# Sequence variants of a minibinder against an MmcQ/YjbR family protein

The target was an MmcQ/YjbR family DNA-binding protein from a Flavobacteriales bacterium.

Target sequence: MSDCNYKMLSSNEIGNVLYCKEYQEMIIGVGTFILKFKDEQPKIFLKALLGTKDEYDLKKNHLVEKVFLKTPVKNMMLALSWEELNLSIDLLQVAFLNLEVSEILAVKI

Starting binder sequence: SRFRRLRRANPDDPNLNGYLETDAEVRREYAPPFEEVDAPYASGRISAEEHARRRAFLESIVRDHMAIVARRAAQ

Modelled complex:
Amino acid sequence: MSDCNYKMLSSNEIGNVLYCKEYQEMIIGVGTFILKFKDEQPKIFLKALLGTKDEYDLKKNHLVEKVFLKTPVKNMMLALSWEELNLSIDLLQVAFLNLEVSEILAVKI
Amino acid sequence: SRFRRLRRANPDDPNLNGYLETDAEVRREYAPPFEEVDAPYASGRISAEEHARRRAFLESIVRDHMAIVARRAAQ
């Protein structure tokens, strides 16, 4: 029986994203925390990051030290600097691009 | 930033390494996927039309990746 073989989909200064095709599980390591997502959860998380960025841009709240983001874990929020928020968005966007590549390569004739 | 200090202090940490910074580095990362599309065409396993479709898809992915890198460089 094969164990889950994690493939690195993305890596940058804030962390990395690993993917296991066997369990369809995405592991997102950002800073000191790890989030494990299945199904549509990673896309929902990216939308939350983008929505949070837009919210702070629209309010022109440039002086905040931390941007707060809700997580799927009740009573837990992430506190990210503006740089960390943008690095997290980039990390996930690249991860999804590489996931698309992996899916097209898996389709055989 | 604090993250950059950690990266310099921990050069072998995989969580702090692997950052893609240039167009050349991005294109190099996608070379294996292009080879996996080109090889079936060279061996006659897929048509020229299917090959062109897969290459166009990969080129669009590279273009989107480079757009992300370019936005980051402008910050």
């Amino acid at each position: 029986m094969s164990d889950c073989n994690y493939k690195m989909l993305s890596s940058n200064e804030i962390g990395n994203v690993l993917y296991c095709k066997e369990y369809q599980e995405m592991i997102i390591g950002v800073g000191t925390f790890i989030l494990k997502f299945k199904d549509e959860q990673p896309k929902i998380f990216l939308k939350a990051l983008l929505g949070t960025k837009d919210e702070y841009d629209l309010k022109k709240n440039h002086l905040v030290e931390k941007v707060f983001l809700k997580t799927p874990v009740k009573n837990m929020m992430l506190a990210l600097s503006w740089e960390e928020l943008n690095l997290s968005i980039d990390l996930l966007q690249v991860a999804f691009l590489n996931l698309e590549v992996s899916e097209i390569l898996a389709v055989k004739i | 930033s604090r993250f950059r200090r950690l990266r310099r202090a921990n050069p072998d940490d995989p969580n702090l390494n692997g950052y893609l910074e240039t167009d050349a580095e991005v294109r190099r990362e996608y070379a294996p996927p292009f080879e996996e599309v080109d090889a079936p065409y060279a061996s006659g396993r897929i048509s020229a039309e299917e090959h062109a479709r897969r290459r166009a898809f990969l080129e669009s992915i590279v273009r989107d990746h480079m757009a992300i890198v370019a936005r980051r460089a402008a910050q």

All structures and binding effects described here were computed, and none was tested by experiment.

## Trial 1: F3R

F3R replaced an aromatic ring in the binder's first helix with a positive side chain. The starting design could not be placed reliably on the target, so any partners of F3 were unknown. Predicted affinity diminished. The mutant's placement was also uncertain, leaving no contacts to explain the loss, and the starting design remained the incumbent.

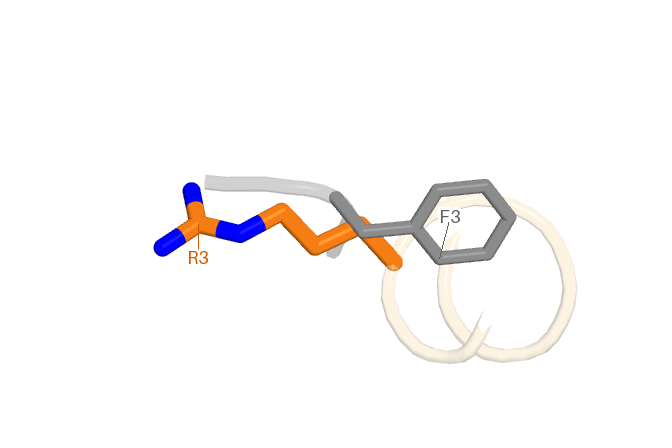
F3R, with the old binder laid onto the new pose, the old side chain gray and the new one orange; target residues, blue in close-ups, are too distant to appear. Dashes in these pictures mark polar contacts in a single prediction; the text goes by what most predictions agree on, which may be fewer bonds.

## Trial 2: D64R

D64R reversed a charge in the binder's third helix, where no contacts could be assigned to the aspartate. Binding after this mutation was predicted to be far stronger. R64 lay against target L97 and formed a salt bridge with target E100. Arginine probably suited both neighbors, offering a hydrocarbon stem to the leucine and a positive tip to the glutamate, which aspartate might have repelled. The mutant became the incumbent.

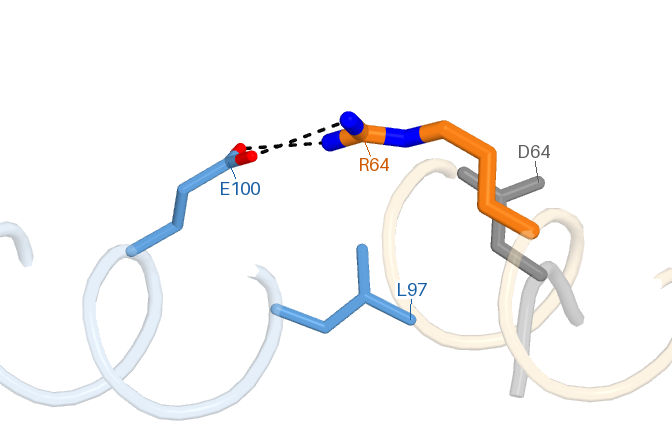
D64R with target L97 and E100.

## Trial 3: I68H

Binder I68, one helical turn further along, rested against target D90, Q93 and V94. Incorporating I68H sharply reduced the computed affinity, and isoleucine was kept.

H68 hydrogen-bonded to D90 and Q93 but no longer touched V94. Binder R71 and Q75 lost their respective hydrogen bonds to target Q93 and N86, and binder R72 lost contact with target L87. The polar ring apparently disturbed the seating of the end of the helix, at a cost its own hydrogen bonds could not repay.

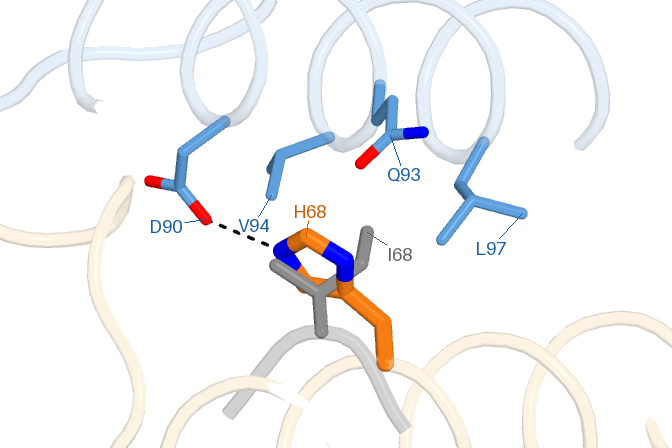
I68H with target D90, Q93, V94 and L97.

## Trial 4: I61V

I61V shortened a side chain in the binder's third helix that touched target L97, E100 and V101. Modeled affinity stayed near that of the incumbent, which was retained. Valine still met L97 and V101 but lost E100, while binder Y30 gained a hydrogen bond to target N98. The smaller side chain seemed sufficient for this hydrophobic patch.

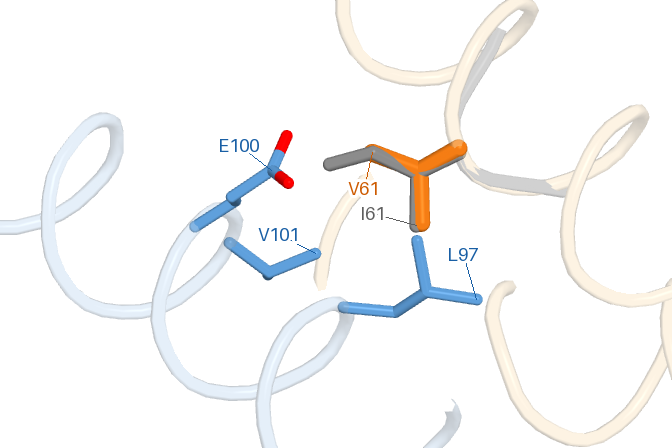
I61V with target L97, E100 and V101.

## Trial 5: N15Y

N15Y enlarged a binder loop residue whose backbone hydrogen-bonded to target S11. Binding after the mutation was predicted to be weaker, and it was set aside. Y15 leaned on target M8 and lacked the bond to S11. The ring may have shifted the loop in this design, although the exchange of contacts alone did not establish a cause.

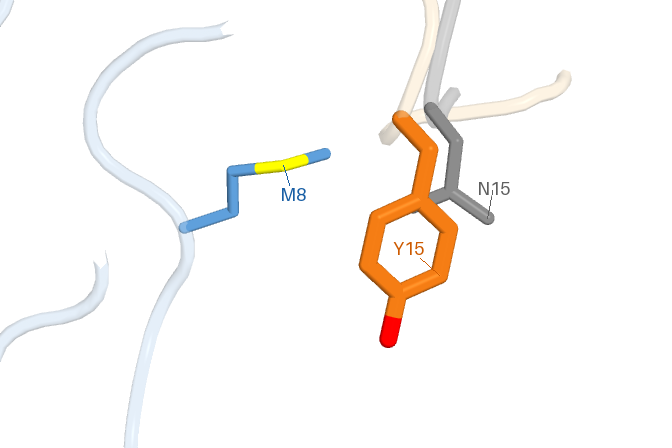
N15Y with target M8.

## Trial 6: P40D

P40, in the binder's second helix, had no persistent partner on the target. Incorporating P40D boosted predicted affinity, and the mutation was carried forward.

D40 formed a salt bridge with target K108. Binder R45 also gained a backbone-to-backbone hydrogen bond with target I109, and binder R54 bonded to the backbone of target I104. Either the charge pair or the removal of a helix-distorting proline could have helped; the trial did not separate them.

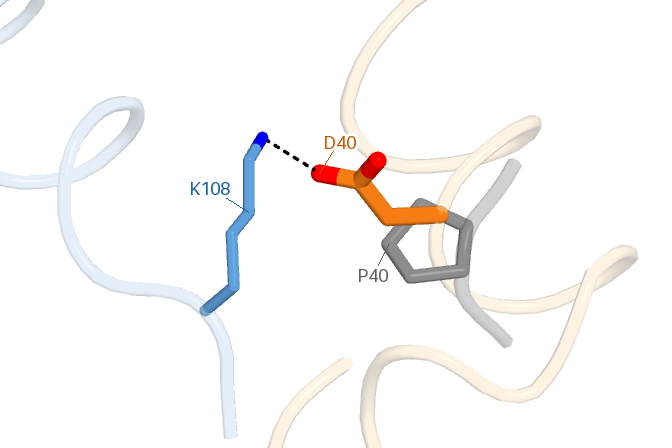
P40D with target K108.

## Trial 7: F57R

F57R removed an aromatic ring in the binder's third helix that lay against target E100 and I104. Computed affinity improved, making this variant the incumbent.

R57 kept only the I104 contact. Binder L58 now met target I104 and binder N15 met target M8, while binder R45 lost its bond to target I109. A positive charge near E100 may have been favorable, but R57 formed no salt bridge, and the gain could also have come from the altered packing.

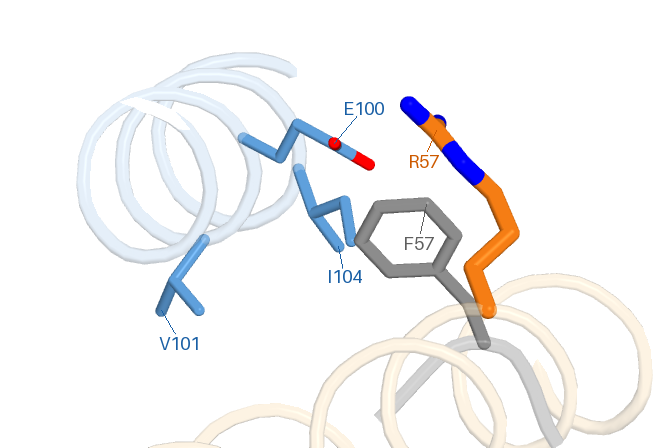
F57R with target E100, V101 and I104.

## Trial 8: R45Y

R45Y exchanged a charge for a ring at a binder loop position that only grazed target K108 and I109. Predicted binding afterward was about the same, and the incumbent stood. Tyrosine brushed those residues just as lightly, suggesting that neither side chain contributed much.

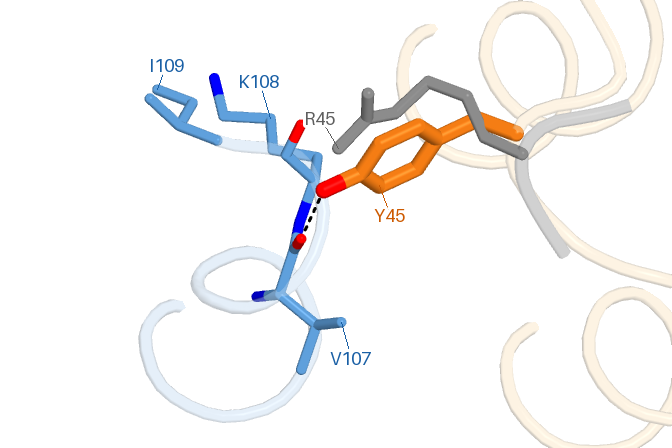
R45Y with target V107, K108 and I109.

## Trial 9: N15D

In the incumbent, binder N15 rested on target M8. Incorporating N15D, which added a negative charge with little change in shape, hardly altered the expected affinity and was not pursued. D15 gave up M8 and bonded through its backbone to target S11. The two loop arrangements appeared to be of similar value.

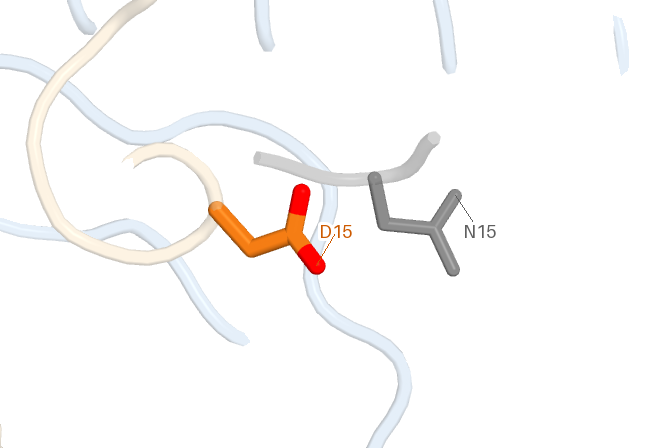
N15D, with the old binder laid onto the new pose and no target residue near enough to draw.

## Trial 10: R45P

R45P placed a conformationally restricted residue in the binder loop where arginine skimmed target K108 and I109. Predicted affinity was essentially retained, and R45 stayed. Proline's contact with the same pair was equally marginal. Tolerance of such different side chains pointed to a peripheral position.

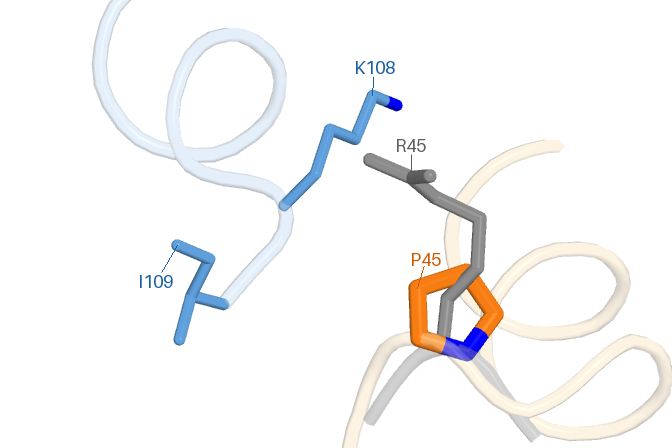
R45P with target K108 and I109.

## Trial 11: E29Y

E29Y replaced a glutamate in the binder's second helix that made no lasting contact with the target. Binding after the mutation was modeled as stronger, and the variant became the incumbent.

Y29 lay against target N98 and hydrogen-bonded to it. Tyrosine probably suited this amide by supplying both a broad packing surface and a hydroxyl group. Binder N17 also gained contact with target S10 and hydrogen bonds to the backbone of target L9 and S11, which may have contributed.

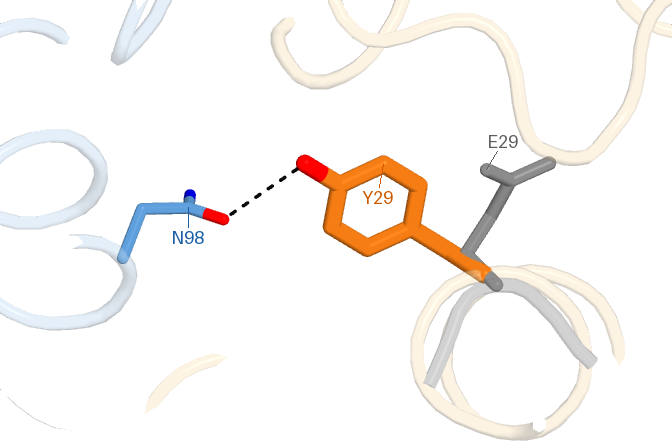
E29Y with target N98.

## Trial 12: N15Y

N15Y was tried again, now with binder N15 both touching target M8 and bonding through its backbone to target S11. Incorporating it left predicted affinity about level, and asparagine was kept.

Y15 held M8 but lost S11. Binder P14 also reached M8, while binder Y19 lost its bond to the backbone of target E13. The contrast with trial 5 suggested a dependence on the rest of the binder, perhaps because N17 now helped secure the loop.

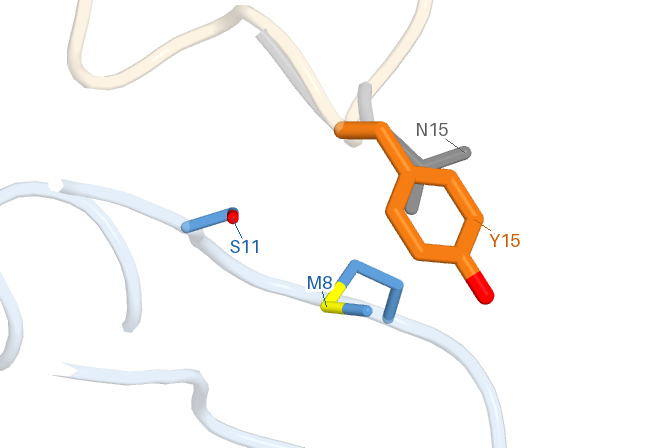
N15Y with target M8 and S11.

## Trial 13: N15L

N15L made the same binder residue, with its contacts to target M8 and S11, hydrophobic. Computed affinity remained close to the incumbent's, and the mutation was not adopted. Leucine preserved both interactions, presumably because packing against methionine and hydrogen bonding through the backbone required no side-chain amide.

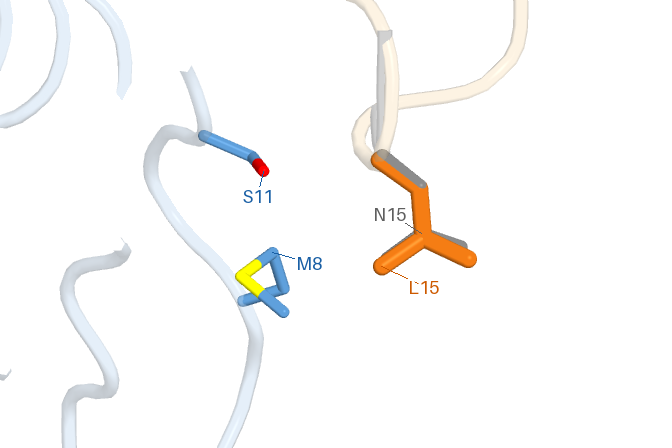
N15L with target M8 and S11.

## Trial 14: Q75G

Q75G removed the side chain of the binder's C-terminal residue, which touched and hydrogen-bonded to target N86. Binding afterward was predicted to be much the same, and the incumbent stood. Glycine had no consistent target contact. A polar interaction at a chain end was probably worth little, given the mobility of termini and competition from water.

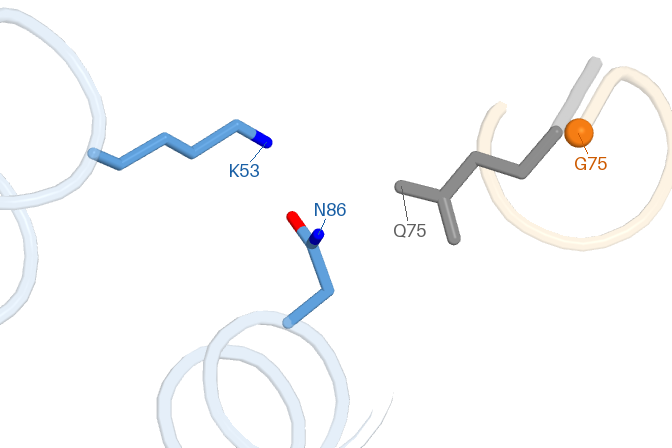
Q75G with target K53 and N86.

## Trial 15: E36D

E36, in the binder's second helix, lay against target L105. Incorporating E36D, which kept the charge on a shorter side chain, did not appreciably alter modeled affinity, so glutamate stayed. D36 scarcely reached L105, implying that this contact was a minor one.

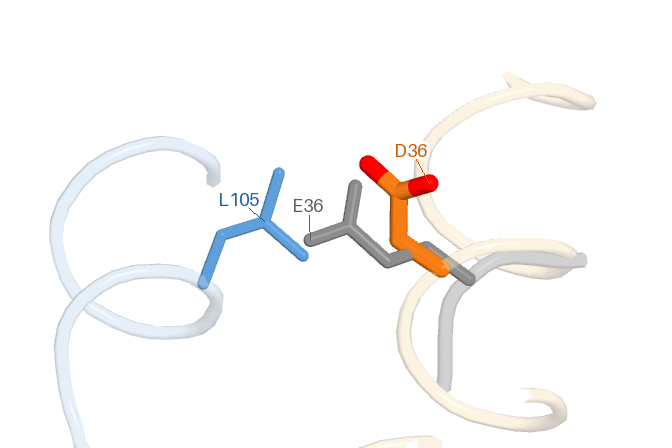
E36D with target L105.

## Trial 16: I61Y

I61Y introduced a large aromatic side chain where the binder's isoleucine met target L97, E100 and V101. Predicted affinity was roughly retained, and the incumbent was unchanged.

Y61 kept those partners, hydrogen-bonded to E100 and extended to target I104. Binder L58 lost its own contact with I104, while binder P14 gained one with target M8. The ring may have partly taken over a neighbor's role, with little net benefit.

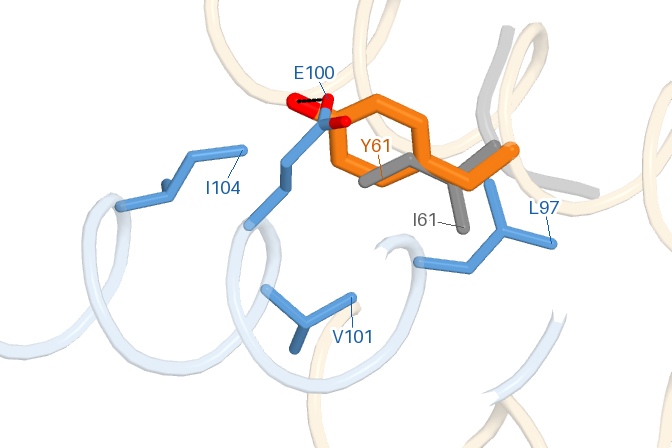
I61Y with target L97, E100, V101 and I104.

## Trial 17: Y19N

Y19N shrank a binder loop residue that lay along target N12 and E13 and hydrogen-bonded to their backbone. Binding after the mutation was computed to be about the same, and tyrosine was kept. N19 made only glancing contact with target S11, N12 and E13. The contacts did not explain why the loss cost so little.

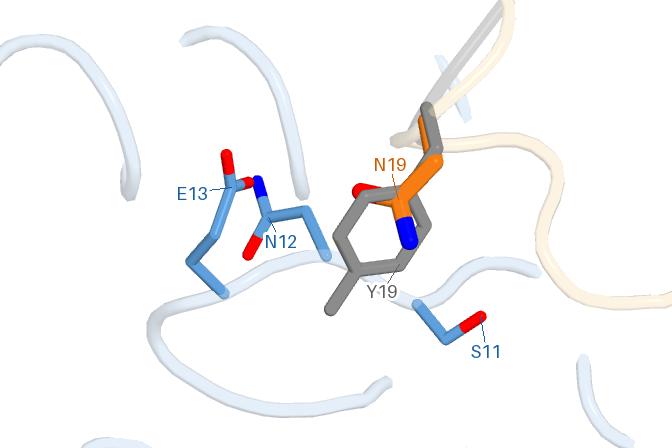
Y19N with target S11, N12 and E13.

## The resulting design and the target's preferences

The best design carried D64R, P40D, F57R and E29Y. It had a confidently modeled interface and was predicted to bind far better than the starting design.

Final binder sequence: SRFRRLRRANPDDPNLNGYLETDAEVRRYYAPPFEEVDADYASGRISAEEHARRRARLESIVRRHMAIVARRAAQ

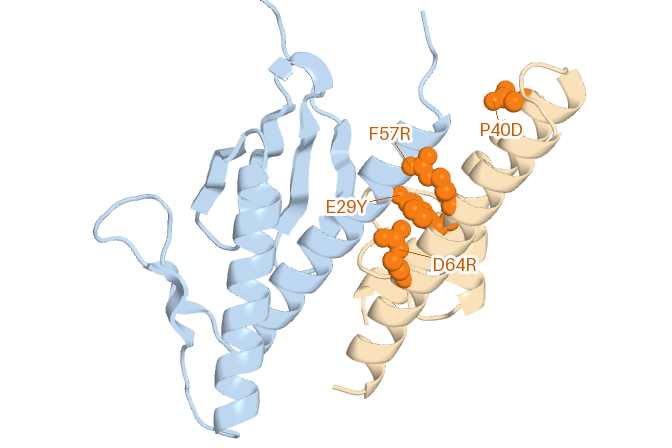
The final complex, with the target pale blue, the binder pale orange and the side chains that differ from the start as orange spheres.

The predictions favored a binder whose third helix followed the target's helical surface from N86 to I104. The largest effects arose at binder position 64, where arginine spanned target L97 and E100, and at position 68, where nonpolar isoleucine fitted against target D90 and Q93. Arginine was preferred to phenylalanine at binder position 57, beside target I104. Binder position 61 accepted isoleucine, valine or tyrosine, each covering target L97 and V101.

In the binder's second helix, the predictions favored tyrosine at position 29, facing target N98, and aspartate over proline at position 40, although the salt bridge to target K108 was not among the final contacts. The binder loop from N15 to Y19 followed target M8 to E13, largely through hydrogen bonds involving backbone groups. Binder positions 19, 36, 45 and 75 tolerated the mutations tried.

The models argued most strongly against aspartate at binder position 64 and histidine at 68. Tyrosine at 15 was unfavorable in one background and neutral in another, and arginine at 3 was disfavored without a structural explanation. Extra hydrogen bonds alone did not assure better predicted binding, particularly when neighboring contacts were lost in making them.